Editing a nanobody against a Legionellales thioredoxin

This site on a thioredoxin from Legionellales asks a binder to handle two kinds of chemistry side by side. Its helices carry acidic side chains, which are costly to pull out of water without a polar partner. Next to them, phenylalanines and a valine-rich strand form a nonpolar surface.

The target sequence is: MLFLTESNFDEVVHSTECLLIEFSAAWCGPCKAYEQVLAACEKAFPNFTFAQIDIEEEFGLAEEFQVRSVPATMIIRNSVVVCMETGALTQSALTELLEQASLLDVSQLPR

The starting nanobody is: DVQLVESGGGLVQPGGSLRLSCAASESISGIPLMAWYRQGPGEQRELVAVITSRGRAFYADSVKGRFTISRDNAKNMVYLLMSNLRPEDTAVYYCNRLSDGPWGQGTQVTVSS

Here is the predicted structure of the unmutated complex.
Amino acid sequence: MLFLTESNFDEVVHSTECLLIEFSAAWCGPCKAYEQVLAACEKAFPNFTFAQIDIEEEFGLAEEFQVRSVPATMIIRNSVVVCMETGALTQSALTELLEQASLLDVSQLPR
Amino acid sequence: DVQLVESGGGLVQPGGSLRLSCAASESISGIPLMAWYRQGPGEQRELVAVITSRGRAFYADSVKGRFTISRDNAKNMVYLLMSNLRPEDTAVYYCNRLSDGPWGQGTQVTVSS
Repeated sequence: MLFLTESNFDEVVHSTECLLIEFSAAWCGPCKAYEQVLAACEKAFPNFTFAQIDIEEEFGLAEEFQVRSVPATMIIRNSVVVCMETGALTQSALTELLEQASLLDVSQLPR
Repeated sequence: DVQLVESGGGLVQPGGSLRLSCAASESISGIPLMAWYRQGPGEQRELVAVITSRGRAFYADSVKGRFTISRDNAKNMVYLLMSNLRPEDTAVYYCNRLSDGPWGQGTQVTVSS
């Protein structure tokens, strides 16, 4: 899993077609369980790059996206944020979001 | 419900510029992501630009380098500065938060010679 920081965030976003970002912290118990869900989805969606922002190390990014609790999930498709969810998603909910994000060029952005 | 009122559209020649405005009925300072969308004739609505609470902007490839999104949380406004306009930019433009919400009437932008 790739680690994003203030210094590489823009580069990674602009160079990655399908990007999922987890906001997390080392002290976050629910984040550990959620990482199992992320690992399963990463395997199922090899066209997505899965990345992590540590909210303790990257205060500015956490504040900018107003991440007030962890875990949180952000999906970026073709350099555009298309989804932002708070809380640990179930595998089925995350799979649905990834499927929708994979089809954006065909099906337009959601309502 | 949040009401969003778009304005600033009009008829412009290719290569011209327009600035669109979006006034929200409720505070946007607690909304992390605001966006502009557009819908051309017979087409589905598409995302054009997204802006964070601190002003980091994301743009669709079709408008990158020509459009600038901005927001003024104190005035409860979101803007889209459009430059070097092309006929393909002809659409009704809408602002909204990134998730679902009620859509306003939009503002028509027409680019023709």

Every structure and outcome here comes from computational prediction, and none has been measured in an experiment. Residues are numbered sequentially along each chain, not by an antibody scheme.

At the start, the nanobody's CDR1 lies against target Phe65 and Gln66. CDR2 reaches from the target's acidic Glu6, Asp10 and Glu64 to the nonpolar surface, while CDR3 and framework Leu47 meet the target strand from Val80 to Cys83. Each variant makes one edit to the best design so far and is compared with it.

The first variant changes arginine 54 to histidine in CDR2, where the arginine rests against target Glu63 and Glu64. Predicted affinity is higher, and the edit is kept. His54 meets the same glutamates. The arginine forms no salt bridge with them, so a compact ring may supply similar packing with less flexibility to lose.

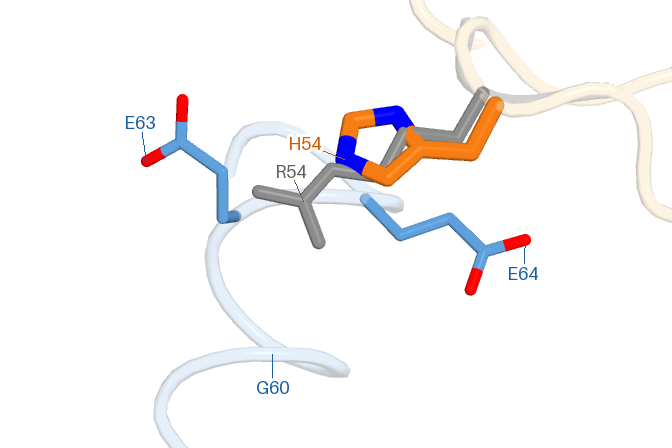
Arginine 54 to histidine, with the old side chain in gray, the new one in orange, and target Gly60, Glu63 and Glu64 in blue. Only one of the repeated predictions is pictured each time, with dashes for its possible hydrogen bonds; the text follows the consensus of the predictions, so the two can differ.

In CDR1, serine 29 to alanine alters a residue whose backbone hydrogen-bonds to target Gln66. The ranking is essentially unchanged, and serine stays. Ala29 only grazes Gln66, while binder Phe58 picks up contact with target Val80, so the two shifts may offset each other.

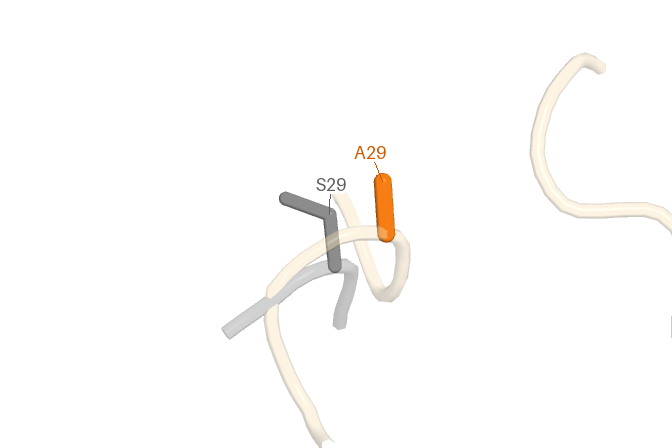
Serine 29 to alanine, with no target residue near enough to draw.

Proline 32 to asparagine replaces a CDR1 ring that lies against target Phe65 and Gln66. This variant ranks far lower and is dropped. It cannot be placed reliably on the target, so its contacts are unknown. Proline probably contributes both a nonpolar surface and a restraint on the loop's shape.

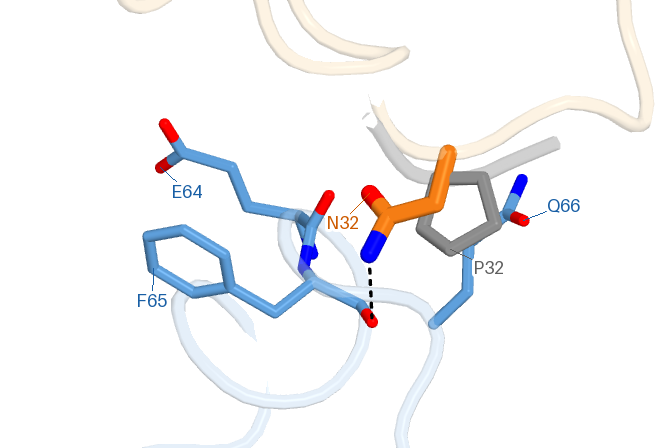
Proline 32 to asparagine, beside target Glu64, Phe65 and Gln66.

Phenylalanine 58 to tyrosine adds a hydroxyl to a CDR2 ring nestled among target Phe9, Val13, Phe65, Ser79 and Val81. The edit is predicted to diminish binding sharply, and phenylalanine is retained. No trustworthy complex emerges. This largely nonpolar pocket may lack either room for the hydroxyl or a partner to replace its water.

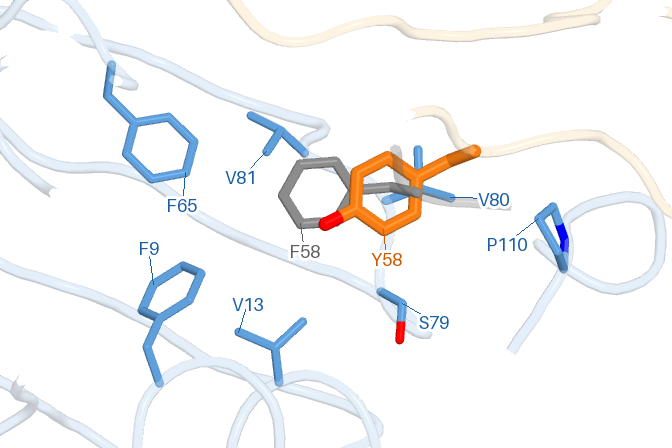
Phenylalanine 58 to tyrosine, among target Phe9, Val13, Phe65, Ser79, Val80, Val81 and Pro110.

Next door, tyrosine 59 to phenylalanine removes a hydroxyl from a residue that only brushes target Asn78, Ser79 and Val80. Predicted affinity holds about level, and the edit is not adopted. Phe59 stays just as peripheral, suggesting that the hydroxyl contributes little.

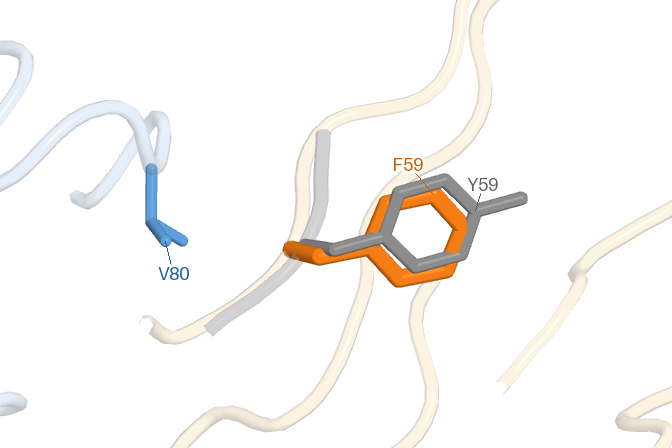
Tyrosine 59 to phenylalanine, near target Val80.

Leucine 98 to valine shortens the CDR3 side chain that sits on target Val81 and Val82. The change is computed to be strongly unfavorable, so leucine remains. The variant has no dependable bound arrangement. Although also hydrophobic, valine branches closer to the backbone and may fail to reach the strand.

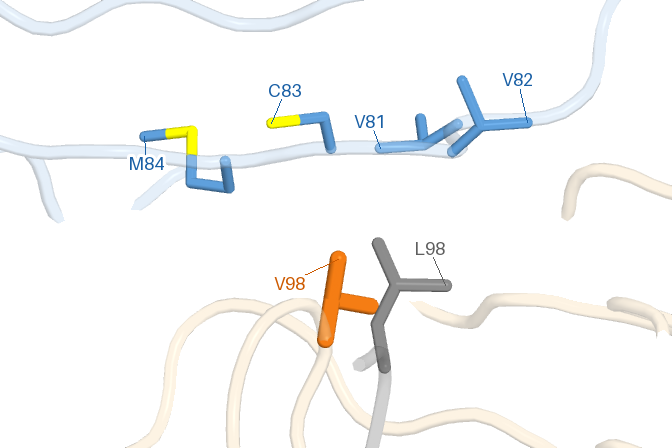
Leucine 98 to valine, alongside target Val81, Val82, Cys83 and Met84.

Tyrosine 59 to leucine puts an aliphatic side chain in place of the CDR2 ring that skims target Asn78, Ser79 and Val80. The modelled interface improves, and Leu59 joins His54 in the best design so far. Leucine itself hardly meets the target, but binder Phe58 gains contact with target Val80. The benefit may be indirect, although the same contact appears with Ala29 without any overall gain.

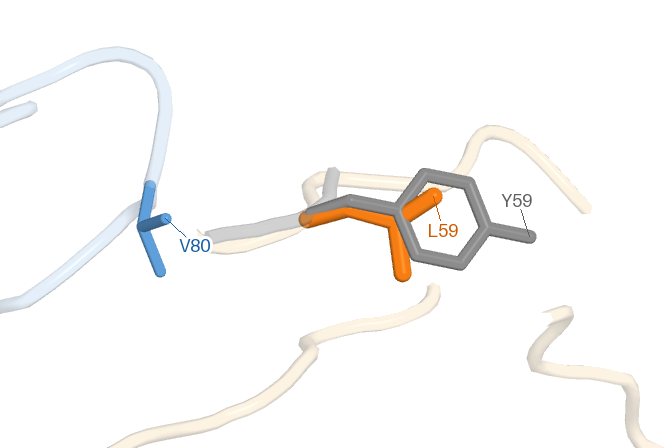
Tyrosine 59 to leucine, near target Val80.

Glycine 30 to alanine adds a methyl group in CDR1, at the fringe of target Gln66 and Arg68. The variant ranks lower and is set aside. Ala30 keeps only a faint contact with Gln66, and binder Leu98 loses its packing against target Val82. A side chain here may alter the loop enough to shift how the nanobody sits.

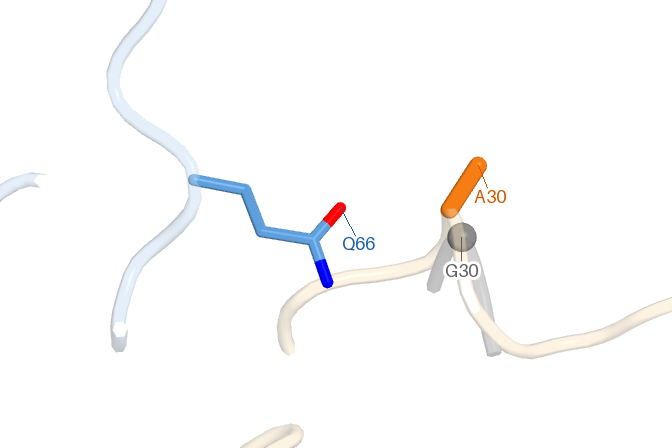
Glycine 30 to alanine, next to target Gln66.

Arginine 56 to asparagine changes a CDR2 residue that forms salt bridges with target Asp10 and Glu64 and leans on Phe9 and Glu64. Predicted affinity is much lower, and arginine stays. The position of the nanobody becomes uncertain. A short, neutral amide presumably replaces neither the charge nor the reach.

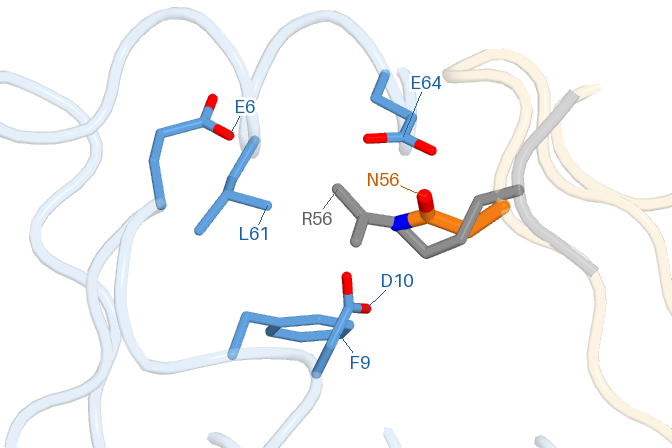
Arginine 56 to asparagine, overlaid on the earlier design's pose, with target Glu6, Phe9, Asp10, Leu61 and Glu64.

Arginine 56 to histidine places a ring at the same position, where arginine pairs with target Asp10 and Glu64. The variant ranks far lower and is discarded. Its contacts cannot be assigned with confidence. Histidine is shorter and mostly uncharged at neutral pH, so it is unlikely to sustain those salt bridges.

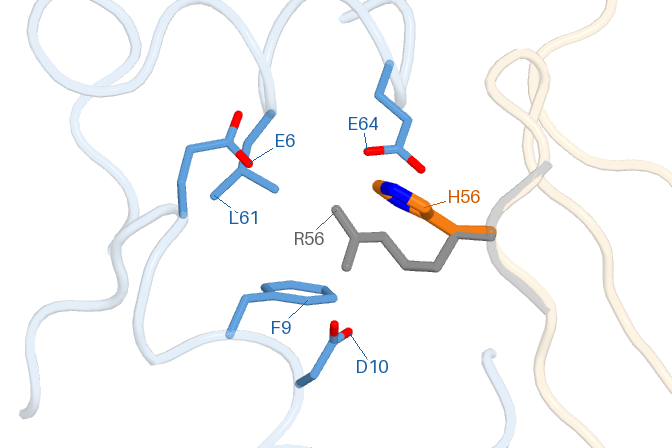
Arginine 56 to histidine, overlaid on the earlier design's pose, with target Glu6, Phe9, Asp10, Leu61 and Glu64.

Glycine 30 to isoleucine brings a branched side chain to the CDR1 position that lightly touches target Gln66 and Arg68. The modelled interface deteriorates markedly, and glycine is kept. Ile30 makes only glancing contact with Gln66, which does not explain the drop. Taken with alanine, the result suggests that the loop needs glycine's backbone freedom or small size.

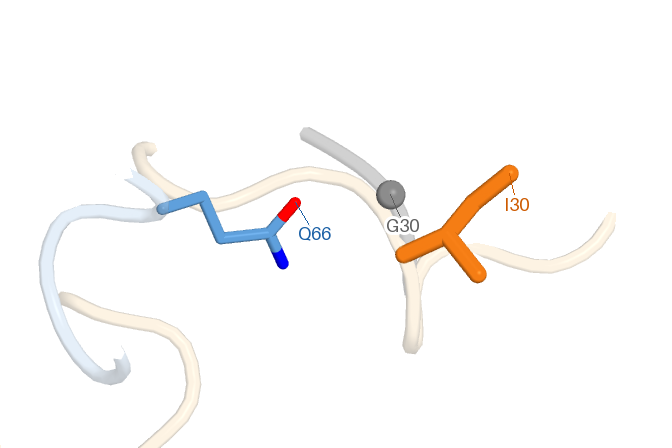
Glycine 30 to isoleucine, next to target Gln66.

Serine 29 to asparagine enlarges the CDR1 residue whose main chain bonds to target Gln66. There is no appreciable change in predicted affinity, and the best design so far stands. Asn29 makes the same hydrogen bond, as is plausible for an interaction that does not use the side chain.

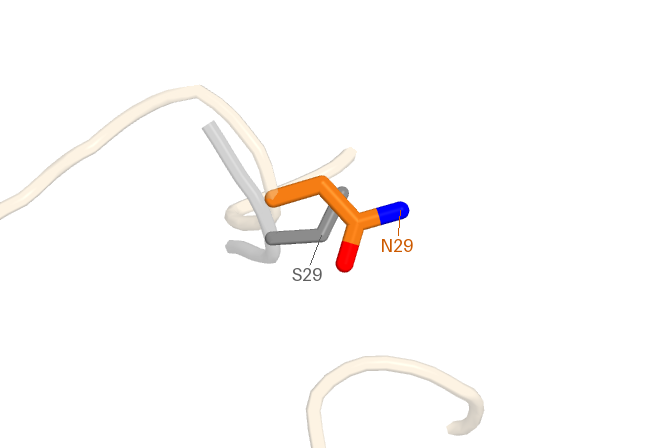
Serine 29 to asparagine, with no target residue within drawing distance.

Threonine 52 to serine removes a methyl group from a CDR2 residue that hydrogen-bonds to target Glu64 and presses against Glu64 and Phe65. The edit is predicted to boost binding and is carried forward. Ser52 keeps the hydrogen bond and packing with Glu64 but no longer rests on Phe65. The hydroxyl appears to be the useful part, and losing the methyl may let neighboring residues settle more comfortably.

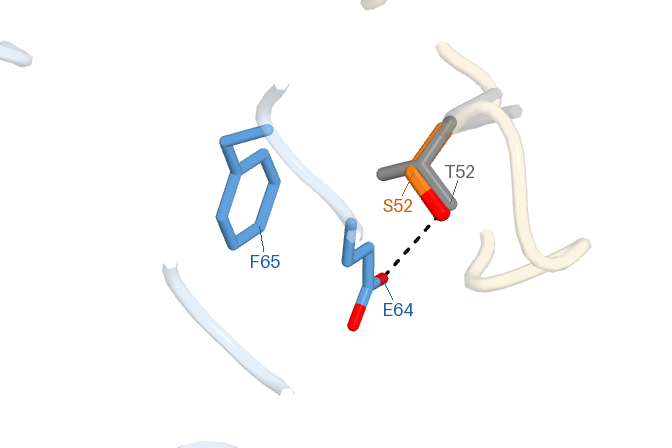
Threonine 52 to serine, beside target Glu64 and Phe65.

Serine 29 to threonine adds a methyl group to the CDR1 residue linked through its backbone to target Gln66. The variant ranks about the same and is not taken up. That hydrogen bond persists, while binder Arg56 loses a salt bridge to target Glu6. This bridge comes and goes among the models and may matter less than those to Asp10 and Glu64.

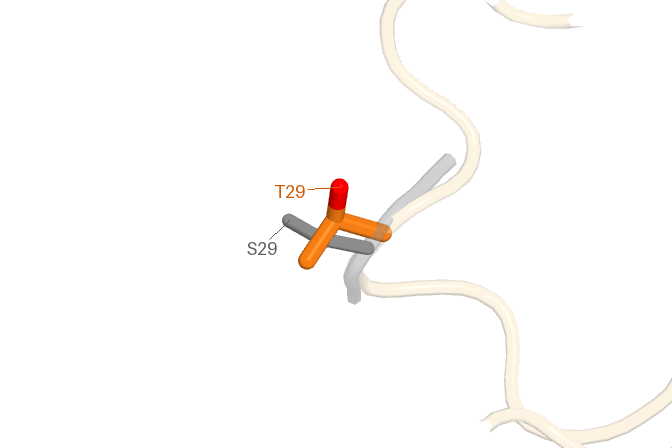
Serine 29 to threonine, with no target residue close enough to show.

Leucine 59 to glycine removes the CDR2 side chain at the margin of target Asn78, Ser79 and Val80. Predicted affinity is lower, so leucine stays. Gly59 remains marginal, but binder Leu47 loses contact with target Val82, and binder Leu98 with target Cys83. Leucine may therefore support the nanobody's own structure in a way that keeps other residues against the strand.

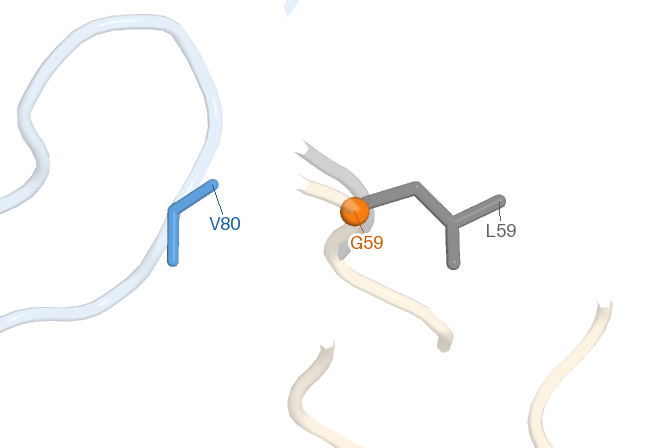
Leucine 59 to glycine, near target Val80.

Leucine 98 to serine puts a small polar group in CDR3, where leucine now covers target Val81, Val82 and Cys83. This is computed to be highly unfavorable and is rejected. No reliable binding mode is found. As with valine, the likely cause is the loss of a nonpolar side chain long enough to lie on the strand.

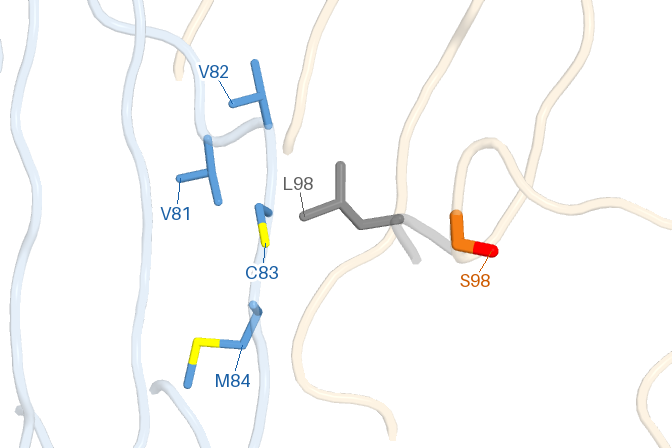
Leucine 98 to serine, overlaid on the earlier design's pose, with target Val81, Val82, Cys83 and Met84.

Histidine 54 to aspartate changes the CDR2 residue lying against target Glu63 and Glu64. Predicted affinity falls steeply, and histidine is retained. The complex is too uncertain to inspect, but repulsion between carboxylates is a reasonable explanation, since both arginine and histidine are accommodated here.

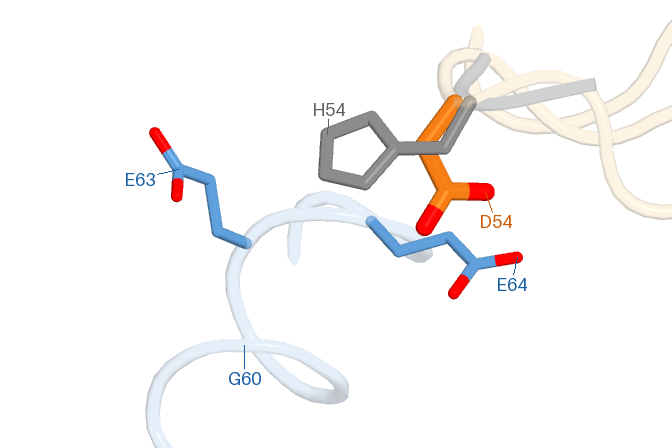
Histidine 54 to aspartate, overlaid on the earlier design's pose, with target Gly60, Glu63 and Glu64.

Proline 32 to valine exchanges one nonpolar residue for another where CDR1 meets target Phe65 and Gln66. The variant ranks much lower, and proline stays. The prediction settles on no convincing placement. Since both asparagine and valine fare poorly, proline's ring shape or backbone constraint probably matters more than hydrophobicity alone.

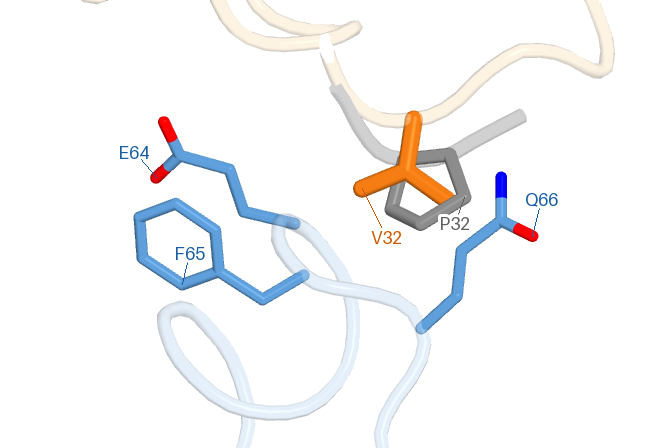
Proline 32 to valine, beside target Glu64, Phe65 and Gln66.

Arginine 56 to phenylalanine replaces the CDR2 side chain that now forms salt bridges with target Glu6, Asp10 and Glu64 and lies against Phe9. The edit is predicted to diminish binding greatly and is not kept. No credible pose results. An aromatic ring could in principle pack against Phe9, but that apparently cannot make up for leaving the acids without a positive partner.

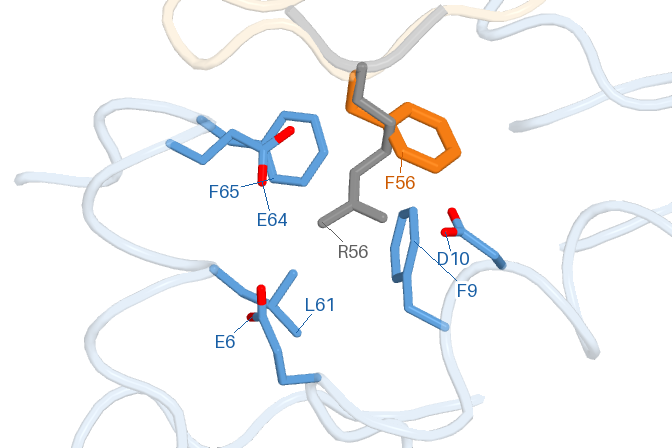
Arginine 56 to phenylalanine, overlaid on the earlier design's pose, with target Glu6, Phe9, Asp10, Leu61, Glu64 and Phe65.

The best design overall combines arginine 54 to histidine, tyrosine 59 to leucine and threonine 52 to serine, all in CDR2. It ranks far higher than the starting nanobody, and its interface is predicted with confidence.

Its sequence is: DVQLVESGGGLVQPGGSLRLSCAASESISGIPLMAWYRQGPGEQRELVAVISSHGRAFLADSVKGRFTISRDNAKNMVYLLMSNLRPEDTAVYYCNRLSDGPWGQGTQVTVSS

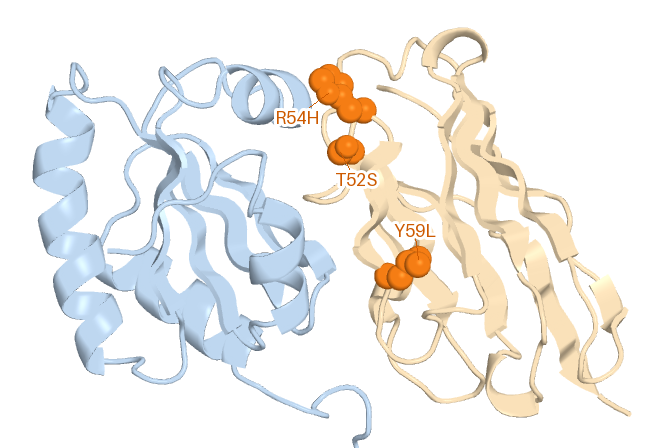
The whole final complex, with the target in pale blue, the binder in pale orange and the side chains that differ from the start as orange spheres.

The predictions favor a binder that answers each part of this site with a closely matched side chain. The acidic cluster of target Glu6, Asp10 and Glu64 calls for the length and positive charge of binder Arg56, which asparagine, histidine and phenylalanine do not replace. The pocket around target Phe9, Val13 and Phe65 prefers the unsubstituted ring of binder Phe58. The target strand from Val81 to Cys83 favors the nonpolar reach of binder Leu98, and CDR1 does best with Pro32 and Gly30, probably for reasons of loop shape. In the final model, binder Leu33, Gln44, Leu47 and Ser53 also contact the target, but no variant tests their importance.

The computed gains come from smaller side chains around those anchors: serine at binder position 52 to hydrogen-bond with target Glu64, histidine at 54 to lie against target Glu63 and Glu64, and leucine at 59, where both aromatic rings and glycine do less well. Binder position 29 is indifferent among the small residues tried. The predictions argue against a negative charge at 54, a neutral residue at 56, a hydroxyl on the ring at 58, a shorter side chain at 98, added bulk at 30 and loss of the proline at 32.